# Mutating a nanobody against bacterial acetoacetate-CoA ligase

Target, bacterial acetoacetate-CoA ligase: MRIGTAEIYRVVEQVSGVIDSLVVCCELKDGGFYMPLFVQLADNMTLNENLIHEIKTELRTKCSPRHIPDEILIISEIPYTLTGKKMEIPVRKVLMGNPVNTAFNIDSMKNPKSIDYFLKLSQKLM

Starting nanobody, numbered sequentially along the chain: EVQLVESGGGLVQPGGSLRLSCAASDYTIITFAMGWYRQAPGKGREFVAAILPTGATKYADSVKGRFTISRDNSKNTVYLQMNSLRAEDTAVYYCAAVSLSVRITRYWGQGTQVTVSS

Predicted complex (target, then binder):
């Protein structure tokens, strides 16, 4: 199942306190999907149950139940290419098990520090 | 709060097999990275295997090819199939759930004993 990401960004990024977002959809071996939504929040905001509920409600009402992500995750920076595109494919590759330094080419990134989240995740799994 | 309960441990002869289960309650594991760790007497806790929500897996070198981690999200359960068991696999095996949030947090089960001896 394929979901248009632009529709999600238009809804999510209008929610008060959400300044940026990135969604990926990972196809699982059993034919299901895992669709996490990463959000960057305004300073002093936390990703609490109320905000999670608001994001999901907005996606359900303005898009569809199929647009509701399986997880909403906080991240300090969304990774971008030098040309200003959200780096959905490298993030999906990392979540599918590829090493961070092969999924991301830091020379092509606007904000290479954004990979720190994924490096920390890899360390914590050990 | 995530609650994890391991089961399936026991006494087995070298070369035998066991299947460990880890059932989660009070939270759905679909969004967690799940793992197995083990601790032998007098040693530190060591990584055995991990599985991401996507199904991507990673194994310690000492168990690669013998152990298989899997997840069944419909049963909210993670498994460790242990084949070709050796005496050095004797340990308490712990299930862990790792939140993918910015404050990456690991939650532990209470452990299940695996003993490999004649």
């Amino acid at each position: 199942m394929r979901i248009g990401t632009a529709e999600i960004y238009r809804v999510v990024e209008q929610v008060s306190g959400v300044i940026d977002s990135l969604v990926v959809c990972c196809e699982l071996k059993d034919g299901g999907f895992y669709m996490p939504l990463f959000v960057q929040l305004a300073d002093n905001m936390t990703l609490n149950e109320n905000l999670i509920h608001e994001i999901k409600t907005e996606l359900r009402t303005k898009c569809s139940p199929r647009h509701i992500p399986d997880e909403i995750l906080i991240i300090s920076e969304i990774p971008y290419t030098l040309t200003g595109k959200k780096m959905e494919i490298p993030v999906r590759k990392v979540l599918m098990g590829n090493p961070v330094n092969t999924a991301f080419n830091i020379d092509s990134m606007k904000n290479p520090k954004s990979i720190d989240y994924f490096l920390k995740l890899s360390q914590k799994l050990m | 709060e995530v609650q994890l309960v391991e089961s399936g441990g026991g006494l087995v002869q070298p070369g035998g097999s066991l299947r460990l289960s880890c059932a989660a309650s009070d939270y759905t594991i679909i969004t967690f990275a799940m793992g197995w760790y083990r601790q032998a007497p007098g040693k530190g806790r060591e990584f055995v295997a991990a599985i991401l929500p996507t199904g991507a897996t990673k194994y310690a070198d000492s168990v690669k090819g013998r152990f298989t981690i899997s997840r069944d999200n419909s049963k909210n359960t993670v498994y460790l199939q242990m084949n070709s068991l050796r005496a050095e696999d004797t340990a308490v095996y712990y299930c862990a759930a790792v939140s993918l949030s910015v404050r990456i947090t690991r939650y532990w089960g209470q452990g299940t004993q695996v003993t490999v001896s004649s």

All structures and outcomes here are computational predictions, not measurements, and real binding may differ.

## Isoleucine 30 to phenylalanine, alanine 56 to methionine, serine 101 to valine

Relative to the parent, the starting nanobody, this triple mutant is predicted to bind far worse. In the parent, Ala56 in CDR2 rests against target Met96, while Ile30 in CDR1 grazes target Tyr34 and Ser101 in CDR3 grazes target Leu73 and Tyr117. The mutant cannot be placed reliably on the target. Each replacement adds bulk, so crowding is plausible, but no single mutation can be blamed. The parent stays.

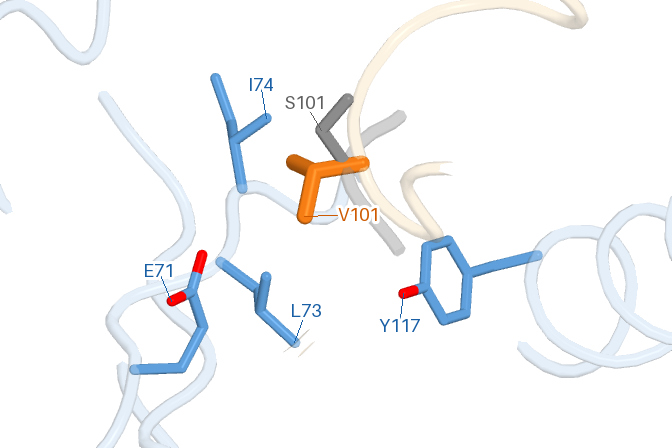
Serine 101 to valine, laid onto the parent's pose, with the old side chain gray, the new one orange, and target Glu71, Leu73, Ile74 and Tyr117 blue. In every panel, a dashed line is a polar contact in that particular model; some don't hold up in repeat predictions, and the text doesn't count them.

## Alanine 33 to methionine, leucine 52 to isoleucine

With this pair in place, the binder is expected to underperform the parent. Binder Ala33 and Leu52 meet the helical target residues Leu125 and Leu95, respectively, and the mutant has no dependable binding position. Both replacements are hydrophobic, so the trouble may be shape: methionine is much longer than alanine, and isoleucine branches closer to the backbone than leucine. Neither is kept.

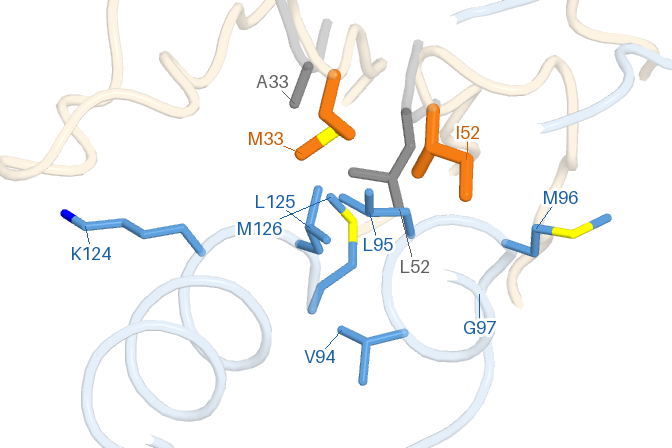
Leucine 52 to isoleucine and alanine 33 to methionine, near target Leu95 and Leu125.

## Valine 102 to histidine

Introduced into CDR3, histidine 102 improves the predicted affinity. Valine lies against target Ile74 and Ile75, whereas histidine keeps only Ile74. The gains appear nearby: binder Val98 reaches target Lys124, binder Ile104 reaches target Tyr117, and the backbone of binder Arg103 hydrogen-bonds to target Lys120. This suggests that the loop settles better against the target helix. The mutant becomes the parent.

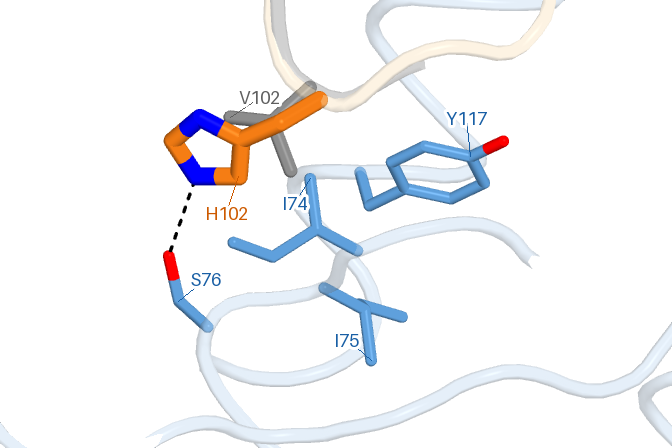
Valine 102 to histidine, with target Ile74, Ile75, Ser76 and Tyr117.

## Leucine 52 to isoleucine, proline 53 to alanine, leucine 100 to phenylalanine

This variant probably binds the target far worse. It disturbs binder Leu52 against target Leu95, binder Pro53 against target Tyr34, and binder Leu100, which sits against target Leu73 and Leu121 and hydrogen-bonds through its backbone to Tyr117. No credible arrangement of the complex emerges. With both CDR2 and CDR3 altered, the cause is unresolved, and the parent is retained.

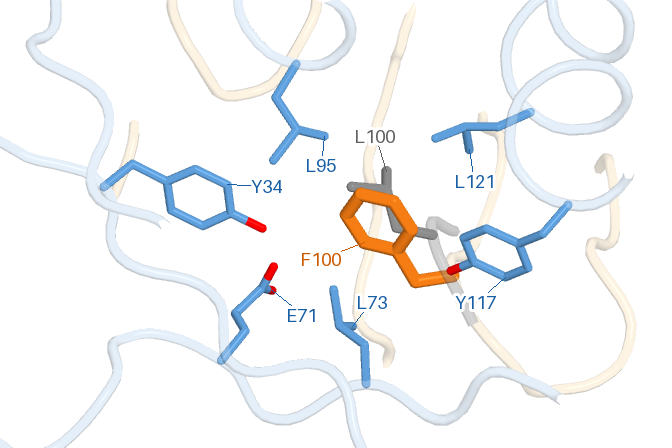
Leucine 100 to phenylalanine, among target residues including Leu73, Tyr117 and Leu121.

## Leucine 52 to valine

If the binder takes on valine 52, its predicted engagement with the target is severely impaired. Binder Leu52 normally meets target Leu95, and with valine the whole complex becomes uncertain. The shorter side chain presumably cannot reach across, so being hydrophobic is not enough here. Leucine stays.

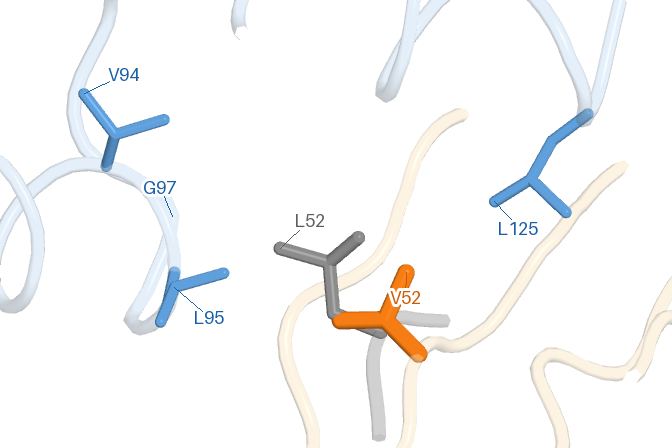
Leucine 52 to valine, with target Val94, Leu95, Gly97 and Leu125.

## Threonine 54 to phenylalanine, glycine 55 to alanine, histidine 102 to serine, isoleucine 104 to valine

Consider this set, which greatly worsens predicted binding and is dropped. Binder Thr54 nestles against target Cys26, Leu95 and Met96 and hydrogen-bonds to the Leu95 backbone, while binder Gly55 only skims target Lys29. In CDR3, His102 meets target Ile74, and Ile104 lies along target Tyr117, Lys120, Leu121 and Lys124.

The mutant finds no convincing placement. Phenylalanine lacks threonine's hydroxyl and may not fit its niche, but the smaller CDR3 side chains could also contribute.

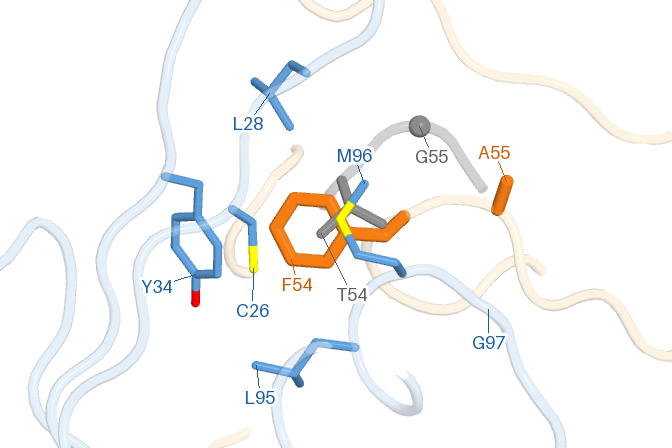
Threonine 54 to phenylalanine and glycine 55 to alanine, near target Cys26, Leu28, Leu95 and Met96.

## Proline 53 to glycine

Relative to the parent, glycine 53 is predicted to bind far worse. Binder Pro53 leans on target Tyr34, and without it the binding mode is no longer well defined. Glycine removes both the ring that meets the tyrosine and the backbone restraint that may hold CDR2 in shape. Proline is retained.

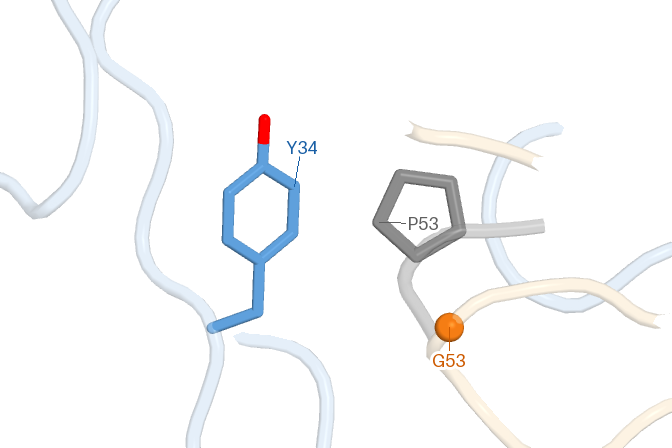
Proline 53 to glycine, beside target Tyr34.

## Leucine 52 to asparagine, leucine 100 to isoleucine, isoleucine 104 to phenylalanine

With these mutations in place, the binder is expected to fall far short of the parent, and it has no reliable position on the target. Asparagine puts a polar amide where binder Leu52 meets target Leu95, a likely mismatch. The other mutations reshape CDR3 side chains that both meet target Leu121, so the blame cannot be divided. None is carried forward.

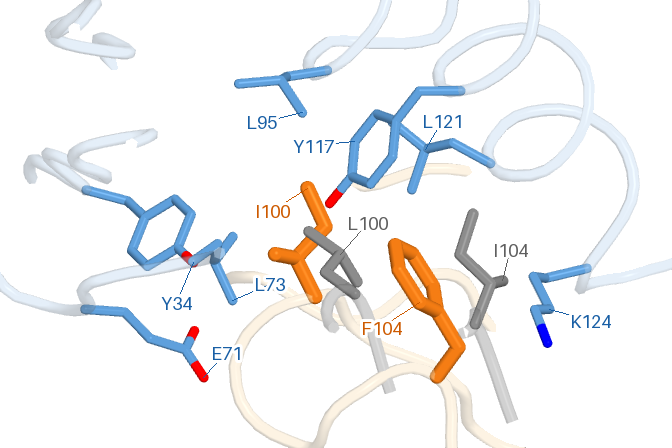
Leucine 100 to isoleucine and isoleucine 104 to phenylalanine, near target Leu73, Tyr117, Leu121 and Lys124.

## Arginine 106 to glutamine

Introduced into the binder, glutamine 106 sharply compromises the predicted affinity. Arg106, late in CDR3, lies against target Lys124 and hydrogen-bonds to its backbone. Glutamine only brushes that lysine, and binder Val98 loses it too. In this parent, arginine's reach and hydrogen bond apparently outweigh the cost of bringing like charges together. Arginine stays.

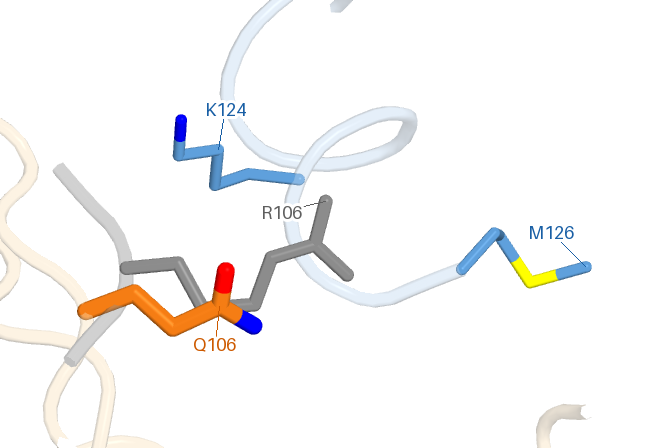
Arginine 106 to glutamine, with target Lys124 and Met126.

## Lysine 58 to leucine, histidine 102 to leucine, isoleucine 104 to leucine

This variant binds the target better, according to the prediction. Binder Leu104 keeps isoleucine's contacts along the target helix and adds a backbone hydrogen bond to Lys124, while binder Ser101 gains a hydrogen bond to target Glu71.

There are losses too. Binder Leu58 meets target Met126 more lightly than lysine does, and binder Leu102 has no steady partner. Binder Ala33 and Val98 slip off target Leu125, and binder Leu100 off target Leu121. These mixed changes don't clearly explain the gain, but all three leucines enter the parent.

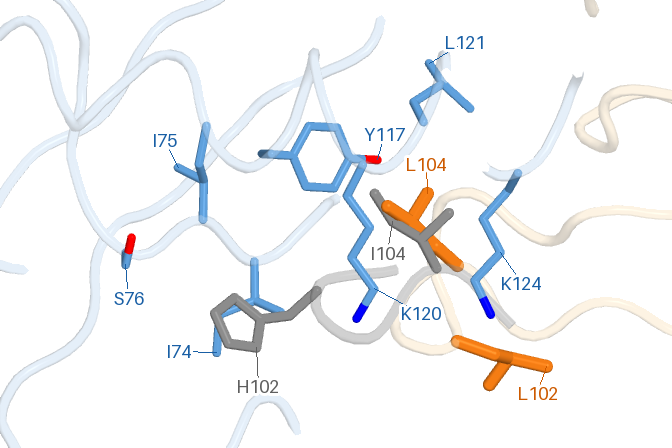
Isoleucine 104 to leucine and histidine 102 to leucine, near target Ile74, Tyr117, Lys120, Leu121 and Lys124.

## Threonine 28 to serine, isoleucine 30 to glycine, alanine 33 to isoleucine, leucine 52 to phenylalanine

If the binder takes on this set, its modelled engagement is enhanced. Binder positions 28 and 30 make no lasting contact before or after. Binder Ile33 sits against target Leu121 and Leu125, where alanine only grazes Leu125. Binder Phe52 keeps target Leu95 and adds Gly97 and Leu125, and binder Leu100 regains target Leu121.

Fuller coverage of these leucines plausibly outweighs the losses: hydrogen bonds from binder Tyr37 to the target Lys124 backbone and binder Ser101 to target Glu71, and binder Phe47's contact with target Leu125. No mutation is tested alone, and all four are carried forward.

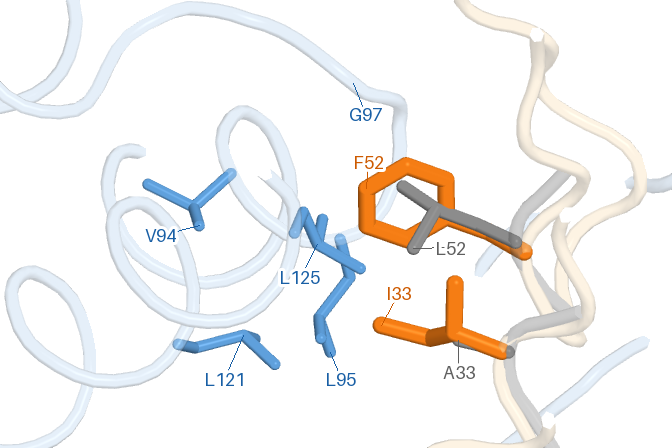
Leucine 52 to phenylalanine and alanine 33 to isoleucine, with target Leu95, Gly97, Leu121 and Leu125.

## Leucine 102 to tryptophan, leucine 104 to phenylalanine, arginine 106 to tyrosine

Consider these aromatic replacements, which worsen predicted binding. Locally, little is lost. Binder Trp102 meets target Ile74, as Leu102 does in the current parent, binder Phe104 adds target Lys124, and binder Tyr106 keeps the hydrogen bond to that lysine's backbone.

Farther away, binder Thr31 gains target Tyr34, but binder Phe52 loses target Leu95 and Gly97, and binder Tyr37 loses its packing with target Leu125. A bulkier CDR3 may shift the whole nanobody. The parent stays.

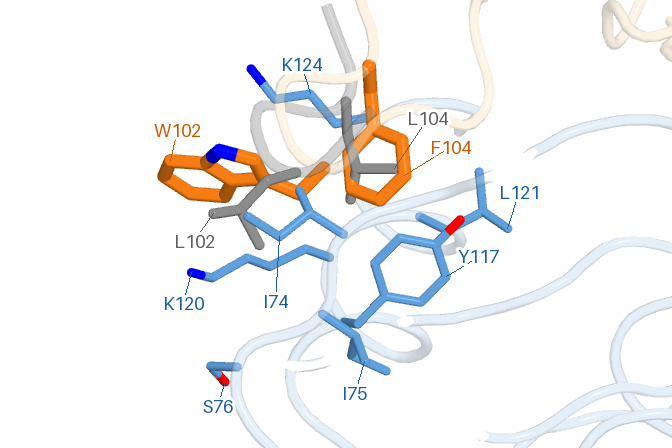
Leucine 104 to phenylalanine and leucine 102 to tryptophan, near target Ile74, Tyr117, Leu121 and Lys124.

## Threonine 31 to serine, valine 98 to alanine, leucine 102 to histidine

Relative to the parent, this mutant probably binds far worse, and its placement is uncertain. Binder Thr31 normally meets target Glu71, binder Val98 meets target Lys124 and Leu125, and binder Leu102 meets target Ile74. Histidine 102 is favorable in an earlier background, so the trimming at 31 and 98 is the more tempting explanation, though unproven. All three are discarded.

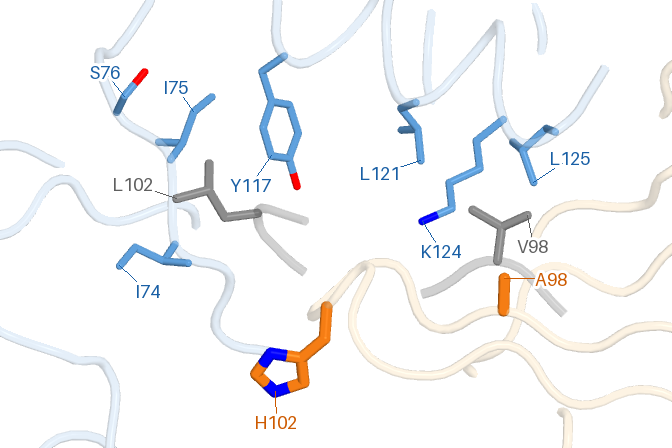
Valine 98 to alanine and leucine 102 to histidine, near target Ile74, Lys124 and Leu125.

## Glycine 55 to tryptophan, valine 98 to leucine

With this pair in place, the binder is expected to outperform the parent. Binder Gly55 has no steady partner, whereas tryptophan reaches Leu28 on a target strand. Binder Leu98 keeps target Lys124 and Leu125 and extends to Leu121. Either addition could bury more hydrophobic surface, apparently enough together to offset binder Ile33 losing target Leu125 and binder Arg106 packing less against target Lys124. Both enter the parent.

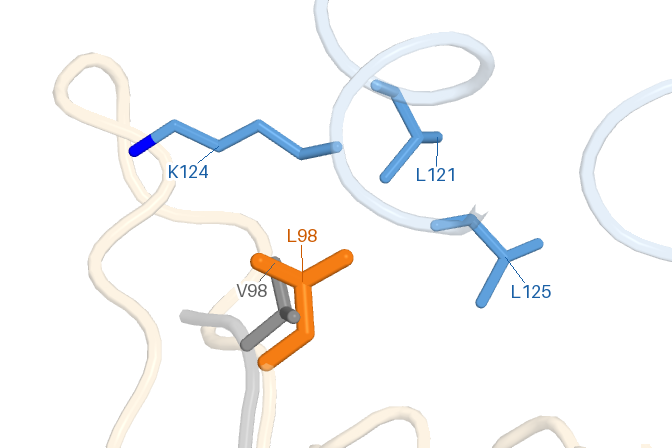
Valine 98 to leucine, with target Leu121, Lys124 and Leu125.

## Serine 101 to arginine

Introduced into the binder, arginine 101 leaves the predicted affinity about unchanged. Serine only skims target Leu73 and Tyr117, while arginine forms a salt bridge with target Glu71. The cost of stripping water from the charges and ordering a long side chain may cancel the benefit. Serine stays.

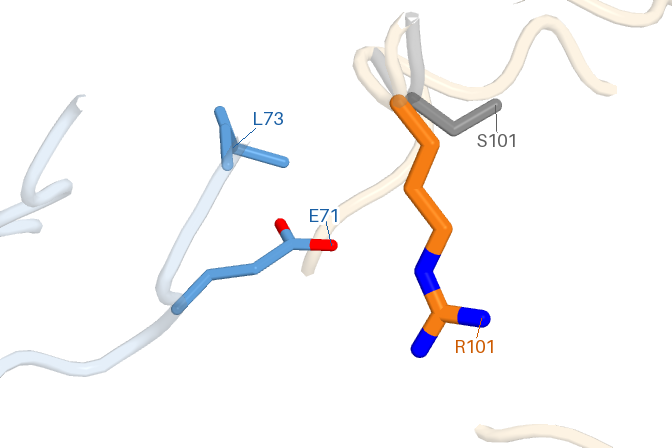
Serine 101 to arginine, with target Glu71 and Leu73.

## Leucine 100 to tyrosine

The tyrosine 100 variant probably binds the target worse. It keeps leucine's contacts with target Leu73 and Leu121 and the backbone hydrogen bond to target Tyr117. It also reaches target Leu95, but binder Phe52 loses that same residue. The larger ring seems to compete with CDR2 for surface that is already covered. Leucine is retained.

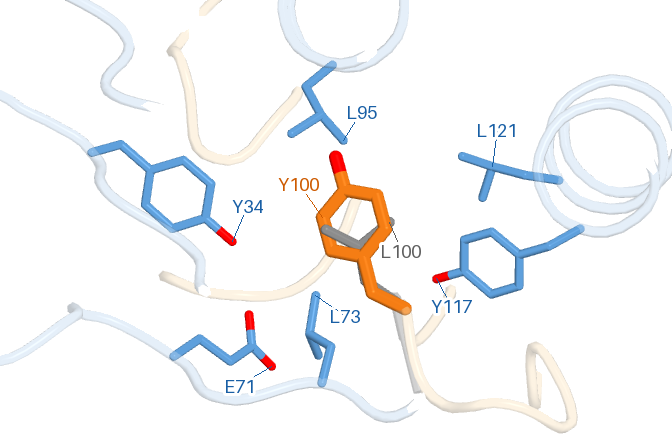
Leucine 100 to tyrosine, among target residues including Leu73, Leu95, Tyr117 and Leu121.

## Arginine 103 to threonine, threonine 105 to lysine, arginine 106 to glutamine

If the binder takes on this trio, its predicted engagement is roughly preserved. Binder position 103 skims target Lys120 and Lys124 either way, and position 105 loses a faint contact with Lys124. Binder Gln106 gives up the hydrogen bond to that lysine's backbone, and binder Leu98 loses target Leu121.

The contacts don't explain why glutamine 106 is now tolerated. The changed background or the accompanying mutations may compensate. The parent stays.

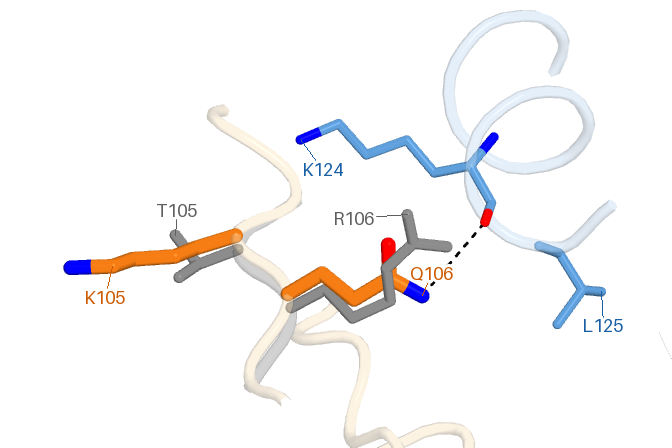
Arginine 106 to glutamine and threonine 105 to lysine, with target Lys124 and Leu125.

## The final design and what the target wants

The best design is the mutant that introduces Trp55 and Leu98, and it also carries Ser28, Gly30, Ile33, Phe52, Leu58, Leu102 and Leu104. It has a confidently modelled interface and is predicted to bind far better than the starting nanobody.

Final sequence: EVQLVESGGGLVQPGGSLRLSCAASDYSIGTFIMGWYRQAPGKGREFVAAIFPTWATLYADSVKGRFTISRDNSKNTVYLQMNSLRAEDTAVYYCAALSLSLRLTRYWGQGTQVTVSS

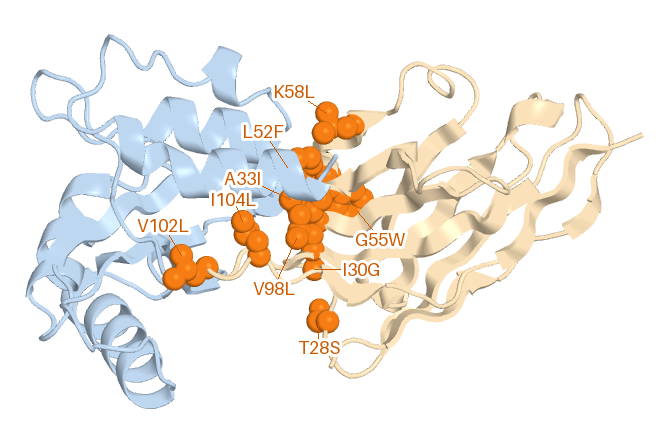
The final complex, with the target pale blue, the binder pale orange and side chains that differ from the start as orange spheres.

The predictions favor well-fitted hydrophobic coverage of target Leu95, Leu121 and Leu125. Binder Ile33, Phe52 and leucines at 98, 100 and 104 supply it, with Trp55 extending to target Leu28 and framework Phe47 meeting target Met126. Most of these side chains arrive in groups, so the support is for the combination.

They also favor keeping binder Pro53 against target Tyr34 and, less certainly, compact Thr54 and Ala56 beside target Met96. Hydrogen bonds from binder Tyr37, Thr54 and Arg106 to the target backbone complete the fit, although the need for Arg106 depends on context. Binder position 102 accepts histidine or leucine in suitable backgrounds, and a salt bridge from position 101 brings no clear gain.

The changes to avoid, on these predictions, are shortening binder residue 52, putting glycine at 53, and loading CDR3 with aromatic rings that appear to pull Phe52 away from target Leu95.